Biochemist: The target is an ASCH domain-containing protein from Katanobacteria, with this sequence: MPSDSAPKIYVGDGSVLHSQERLEPGVEFAVIVCGESNLQLSESVMLMHSDRGESFLSMVVQRDVYALADIPEEDVKAVGFPDLFRLAESLRHRHPELTWHDKATVLRLFVFEGYWE

The starting nanobody, numbered sequentially along its chain, is: EVQLVESGGGVVQPGGSLRLSCAASGFTFSRYVMSWVRQAPGKGPEWVSSIDGIGITTLYADSVKGRFTISRDNSKNTLYLQMNSLRPEDTALYYCARDAFYLFRSGRLRLSGHSSQGTLVTVSS

Predicted structure:
């Protein structure tokens, strides 16, 4: 094993907002995290669904940082919300101190391959 | 600064083999998807193959599947392309690139401003 493993994003446990469709090779999977992510375009990323024993090797194909108020409608819908107000309600459940000026990162990940434990 | 240096090209007969190498520096090689791209005379760039940062998942263009094998050695910061059963249509300048797969498939890949020289593969009788 190389000494450096790919960065990981954990999905399905409520820690990030993400696409609602099932992960599978060939899809573009969306993730929205609070704050500024250190992931860069073209990085290999493991999408981990630990509750199901699934992991997926992917690549960052889009990385944009926005104030919550500025998240594009297409990205809001990509993670399963009809509008920004509903998305913000969901985030505030976990982070009640969030404001419309706080930052979020929109990531789009192209999924290469799936692995099961 | 990112530097990519290709080598291993040459002149071979149809059916022959070559192994291309790409030495990478200036970035954390193991964190990135790496790709081979080729450009034949008078044609636009064509994506050939990609490999994930840890070297488990490989992808190939239909035109090279079963003949070409991409690999990497992260301890040497080196990307490889083993080319077997070469055909005249494989004649091209070959480049290694960071992140070419998604951009090329979406029609956004351009070699303008590309920092490497490439390595020439000529397949002719």
């Amino acid at each position: 094993m190389p000494s450096d493993s790919a960065p990981k994003i954990y999905v399905g446990d409520g820690s990030v907002l993400h696409s609602q469709e099932r992960l599978e090779p060939g899809v573009e999977f969306a993730v929205i995290v609070c704050g500024e992510s250190n992931l860069q375009l073209s990085e290999s990323v493991m999408l981990m669904h630990s509750d199901r024993g699934e992991s997926f090797l992917s690549m960052v194909v889009q990385r944009d940082v926005y104030a919550l108020a500025d998240i594009p409608e297409e990205d809001v819908k990509a993670v399963g919300f009809p509008d920004l107000f509903r998305l913000a309600e969901s985030l505030r459940h976990r982070h009640p101190e969030l404001t419309w000026h706080d930052k979020a990162t929109v990531l789009r990940l192209f999924v290469f391959e799936g692995y099961w434990e | 600064e990112v530097q990519l240096v290709e080598s291993g090209g040459g002149v071979v007969q149809p059916g022959g083999s070559l192994r291309l190498s790409c030495a990478a520096s200036g970035f954390t090689f193991s964190r990135y998807v790496m790709s081979w791209v080729r450009q034949a005379p008078g044609k636009g760039p064509e994506w050939v193959s990609s490999i994930d940062g840890i070297g488990i998942t490989t992808l190939y263009a239909d035109s090279v599947k079963g003949r070409f094998t991409i690999s990497r050695d992260n301890s040497k910061n080196t990307l490889y392309l083993q080319m077997n059963s070469l055909r005249p249509e494989d004649t091209a300048l070959y480049y290694c690139a960071r992140d070419a797969f998604y951009l090329f498939r979406s029609g956004r890949l351009r070699l303008s401003g590309h920092s490497s020289q490439g390595t020439l593969v000529t397949v002719s009788s």

All structures and effects here are computed predictions, and none has been confirmed by experiment. What does the nanobody change F101Y do?

Structural biologist: It is predicted to destabilize the complex, so the starting design remains the incumbent. F101, in the binder's CDR3 loop, rests against target F110. Tyrosine keeps the ring but adds a hydroxyl, which may be costly to bury on a nonpolar surface. That is an inference, since the candidate has no reliable modelled position on the target.

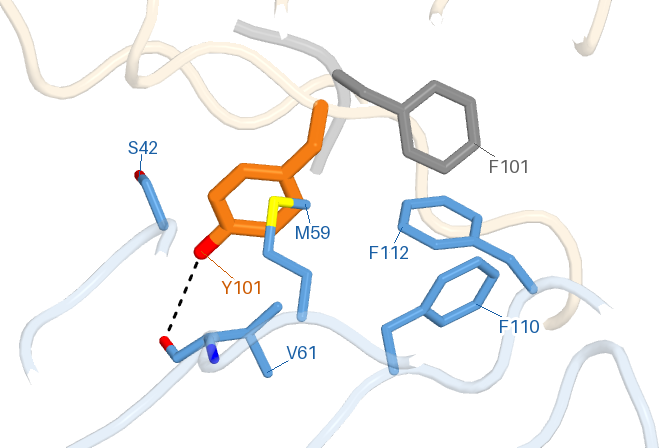
F101Y near target S42, M59, V61, F110 and F112, with the old side chain gray, the new one orange and target residues blue. Only one of the repeated predictions is pictured each time, with dashes for its possible hydrogen bonds; the text goes by what most predictions agree on, which may be fewer bonds.

Biochemist: What about G53D, in CDR2?

Structural biologist: A large destabilization is predicted. The backbone of binder G53 hydrogen-bonds to target S44, on a strand. Aspartate puts bulk and charge where there was no side chain, which could prevent that close approach, though its own placement is uncertain.

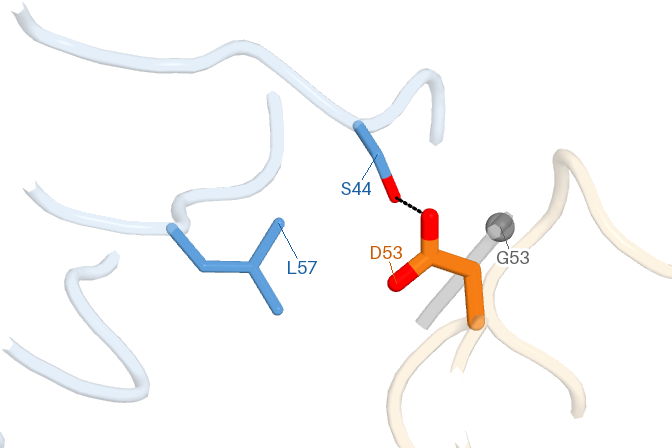
G53D beside target S44 and L57.

Biochemist: How does Y32N fare in CDR1?

Structural biologist: It is predicted to destabilize the complex severely. Binder Y32 lies against target S42 and E43. The new contacts can't be assigned with confidence, but a short amide probably cannot cover that stretch of strand as a broad ring does.

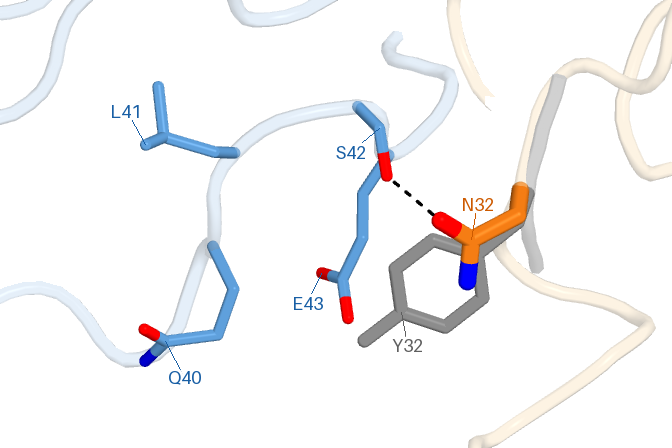
Y32N with target Q40, L41, S42 and E43.

Biochemist: And its neighbour, with R31W?

Structural biologist: The prediction is a much less stable complex. Binder R31 touches target P7, forms a salt bridge with target E43, and shares a backbone hydrogen bond with target S44. Tryptophan offers surface but no positive charge, so it cannot keep the salt bridge. Where its ring would settle is unclear.

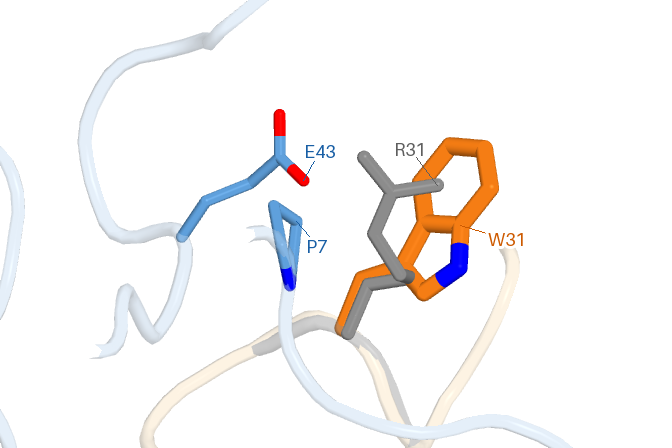
R31W laid onto the incumbent's pose, near target P7 and E43.

Biochemist: What happens with D52L?

Structural biologist: That is predicted to destabilize the complex greatly. Binder D52 sits against target L57, so leucine might seem a natural partner, and the contact doesn't explain the result. Perhaps aspartate helps shape CDR2, but the candidate gives no dependable structure to check that against.

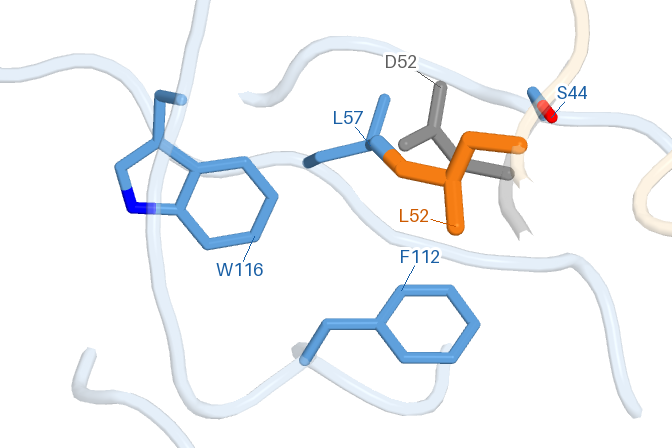
D52L among target S44, L57, F112 and W116.

Biochemist: Back at binder position 31, what does R31N do?

Structural biologist: It destabilizes the predicted complex, though less than tryptophan does. The binding arrangement is unresolved, but asparagine has neither arginine's reach toward target P7 nor its charge for target E43. Losing the salt bridge is a plausible cost common to both changes.

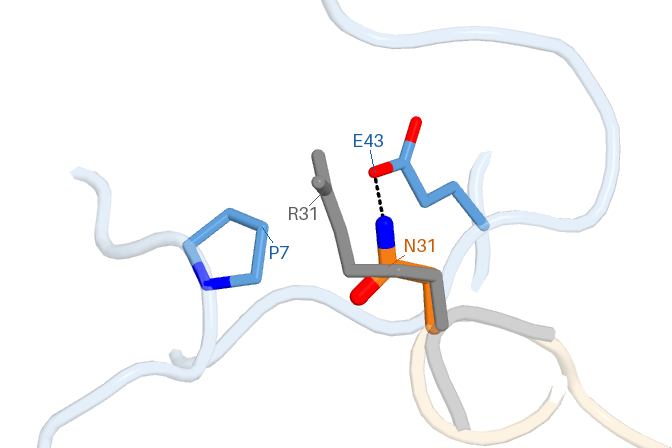
R31N next to target P7 and E43.

Biochemist: How does G53S compare with the incumbent?

Structural biologist: Serine is predicted to destabilize the complex, less severely than aspartate. Even a small side chain may crowd the approach to target S44, or disfavor a backbone shape that glycine adopts easily. The model is too uncertain to separate those explanations.

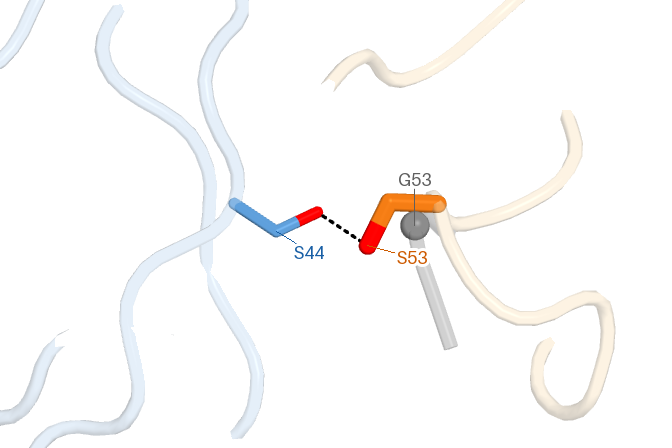
G53S beside target S44.

Biochemist: Further along CDR2, what about T57Y?

Structural biologist: Predicted stability falls. Binder T57 both touches target F112 and hydrogen-bonds to target Y115. Tyrosine also has a hydroxyl, but carries it much farther from the backbone, so it probably cannot fill the same role. Its actual contacts remain undetermined.

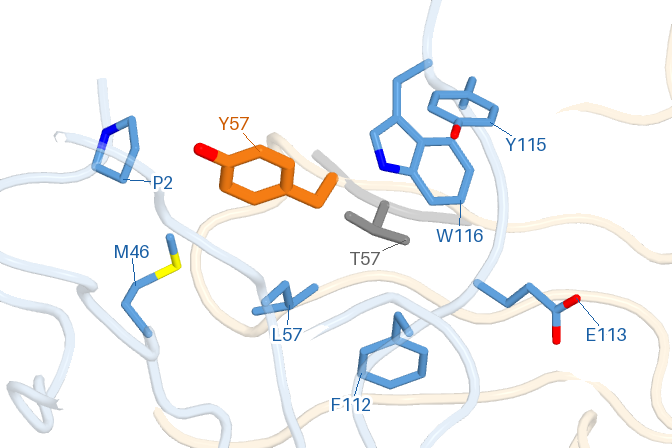
T57Y with target residues including L57, F112, E113 and Y115.

Biochemist: And T57M at the same position?

Structural biologist: This too is predicted to destabilize the complex, with no trustworthy placement. Methionine could lie against an aromatic ring, but lacks a hydroxyl for target Y115. Together, the two candidates suggest that a compact hydrogen-bonding residue suits this spot.

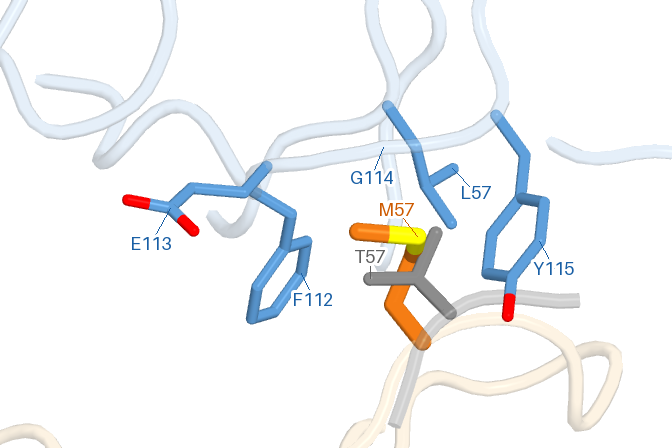
T57M near target L57, F112, E113, G114 and Y115.

Biochemist: What does G53Q give?

Structural biologist: A strongly destabilized complex, according to the prediction. Glutamine is neutral, so charge alone can't account for the sensitivity of this position. I suspect there is too little room where the binder's backbone meets target S44, although the new side chain can't be located reliably.

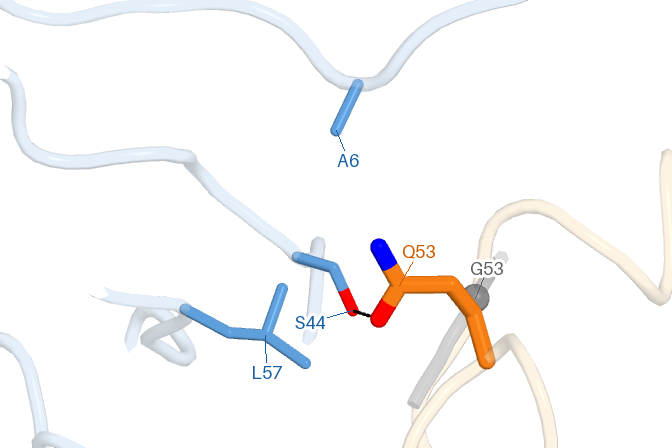
G53Q with target A6, S44 and L57.

Biochemist: How about D99K, near the start of CDR3?

Structural biologist: It is predicted to destabilize the complex sharply. Binder D99 hydrogen-bonds to target S42, which CDR1 also contacts. Lysine is longer, reverses the charge and cannot accept a hydrogen bond. Any of these might matter, and the candidate's geometry is too doubtful to say which.

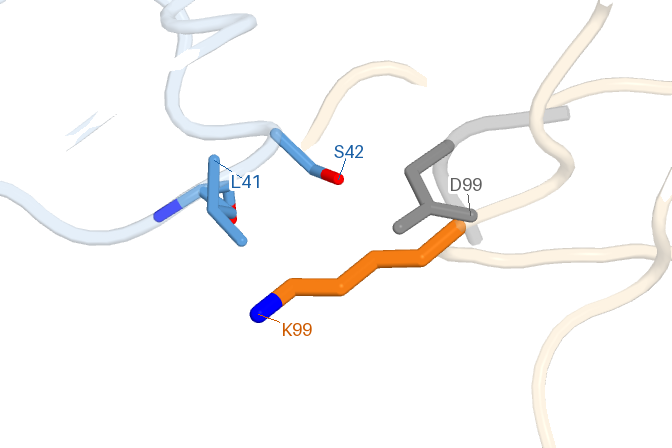
D99K laid onto the incumbent's pose, beside target L41 and S42.

Biochemist: What is the effect of Y32T?

Structural biologist: Destabilization is predicted, though less than with asparagine, and the docking is again uncertain. Threonine probably also gives up much of the ring's contact with target S42 and E43. Its branched shape favors an extended backbone, which might soften the loss.

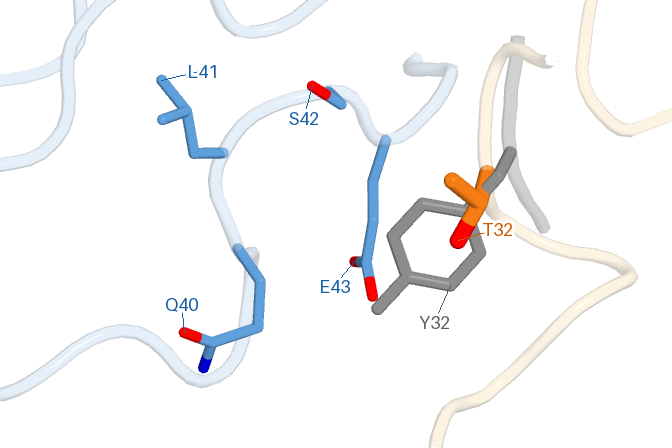
Y32T alongside target Q40, L41, S42 and E43.

Biochemist: And G53N?

Structural biologist: It is predicted to destabilize the complex, leaving the starting design as the incumbent. Whether the hydrogen bond to target S44 survives is unknown. Asparagine tolerates some glycine-like backbone shapes, perhaps explaining why it costs less than glutamine, but it still adds bulk. The similarly sized aspartate may pay extra for its charge.

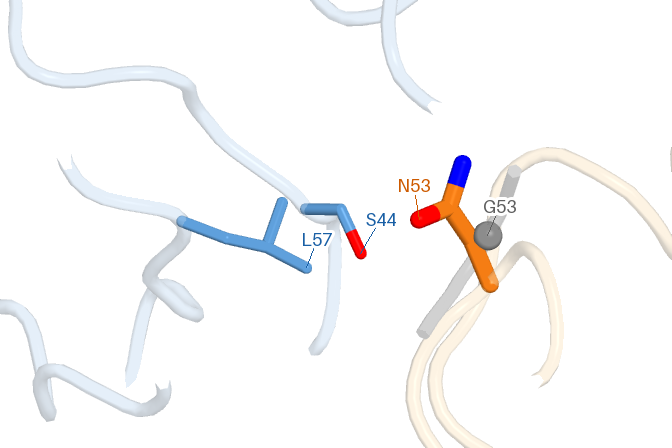
G53N near target S44 and L57.

Biochemist: What does L103N do in CDR3?

Structural biologist: It is predicted to stabilize the complex greatly, and this candidate becomes the incumbent. Binder L103 has no consistent contact with the target, whereas N103 lies against target F110.

The effect spreads, too. Binder V33 now touches target S44, binder I56 reaches target L57, and binder F101 meets target V61. In exchange, binder T57 loses target F112 and binder Y102 loses target V61. My inference is that a smaller, polar residue lets CDR3 settle differently and adjusts the fit of all three loops.

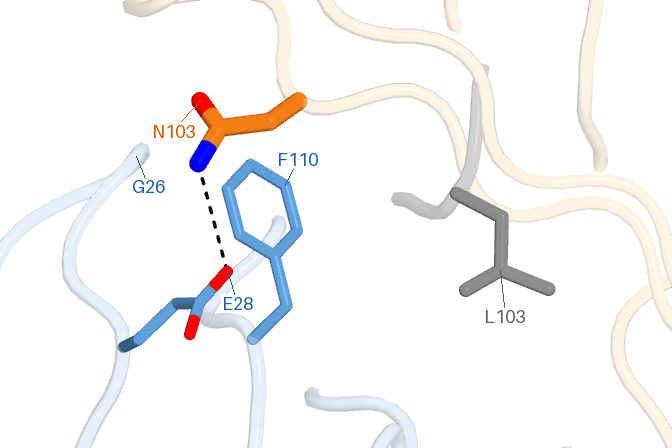
L103N near target G26, E28 and F110, with the earlier binder laid onto the candidate's pose.

Biochemist: With N103 carried forward, how does Y32P fare?

Structural biologist: The complex is predicted to be heavily destabilized, so tyrosine stays. Binder P32 still touches target S42 but gives up E43. Binder F101 shifts from target F110 to L41 and S42, while binder V33 and I56 lose their new contacts with target S44 and L57, respectively. Proline removes the aromatic ring and constrains the backbone, which may disturb the seating well beyond CDR1.

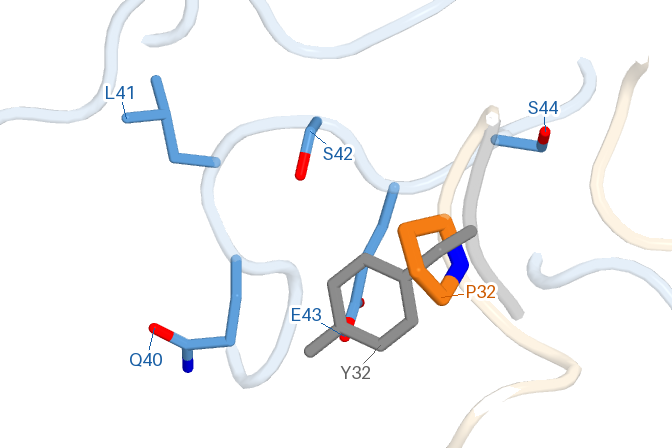
Y32P with target Q40, L41, S42, E43 and S44.

Biochemist: And V33F, on that same incumbent?

Structural biologist: This change is predicted to stabilize the complex and is kept, though the gain is smaller than with L103N. Binder V33 makes a backbone hydrogen bond with target S42 and touches target S44, M59 and F112. Phenylalanine retains all of that and extends to target L57 and S58, apparently covering a largely nonpolar patch more fully.

Elsewhere, binder F101 and F104 gain contact with target F112, and binder T57 with target L57. A salt bridge between binder R105 and target E24 disappears, but the added packing seems to outweigh it.

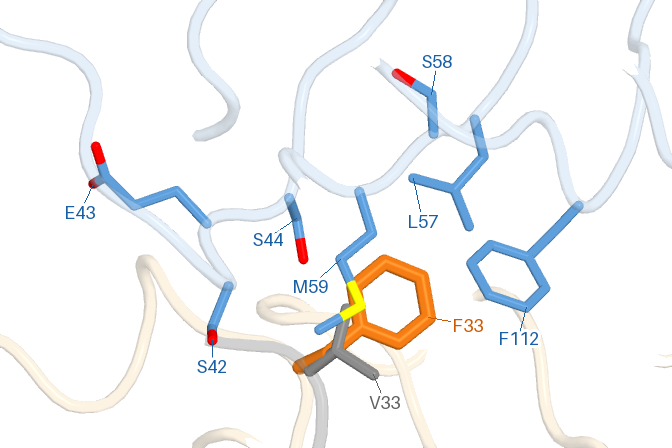
V33F among target S42, E43, S44, L57, S58, M59 and F112.

Biochemist: Which design ranks highest overall?

Structural biologist: The one carrying V33F+L103N. Together these changes are predicted to stabilize the complex greatly relative to the start, and the interface is modelled with confidence. Its sequence is: EVQLVESGGGVVQPGGSLRLSCAASGFTFSRYFMSWVRQAPGKGPEWVSSIDGIGITTLYADSVKGRFTISRDNSKNTLYLQMNSLRPEDTALYYCARDAFYNFRSGRLRLSGHSSQGTLVTVSS

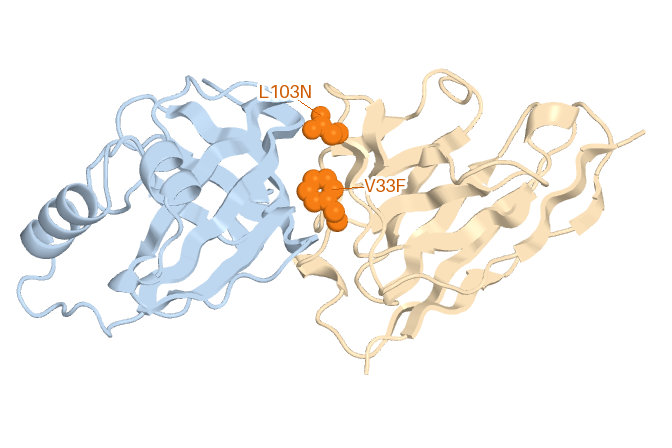
The whole final complex, with the target pale blue, the binder pale orange and the V33F+L103N side chains as orange spheres.

Biochemist: So what does this target want from a binder?

Structural biologist: The predictions favor polar pairing along the target's S42 to S44 strand, next to broad nonpolar packing. Along that strand, binder positions 31, 33 and 53 supply backbone hydrogen bonds. The preferred residues are arginine at 31 for target E43, tyrosine at 32 for coverage, glycine at 53 for a close approach, and aspartate at 99 for target S42.

Over target L57, M59, V61, F110 and F112, the best model places phenylalanines from binder positions 33, 101 and 104, although no candidate tests 104. Compact polar residues are favored alongside them: binder D52, T57 and especially N103.

The predictions argue against adding a side chain at binder position 53, removing the charge at 31 or the aromatic ring at 32, reversing the charge at 99, lengthening 57, or adding a hydroxyl at 101. They also caution against assuming that a nonpolar target residue needs a nonpolar partner, since at both 52 and 103 the binder's small polar residue is favored over leucine.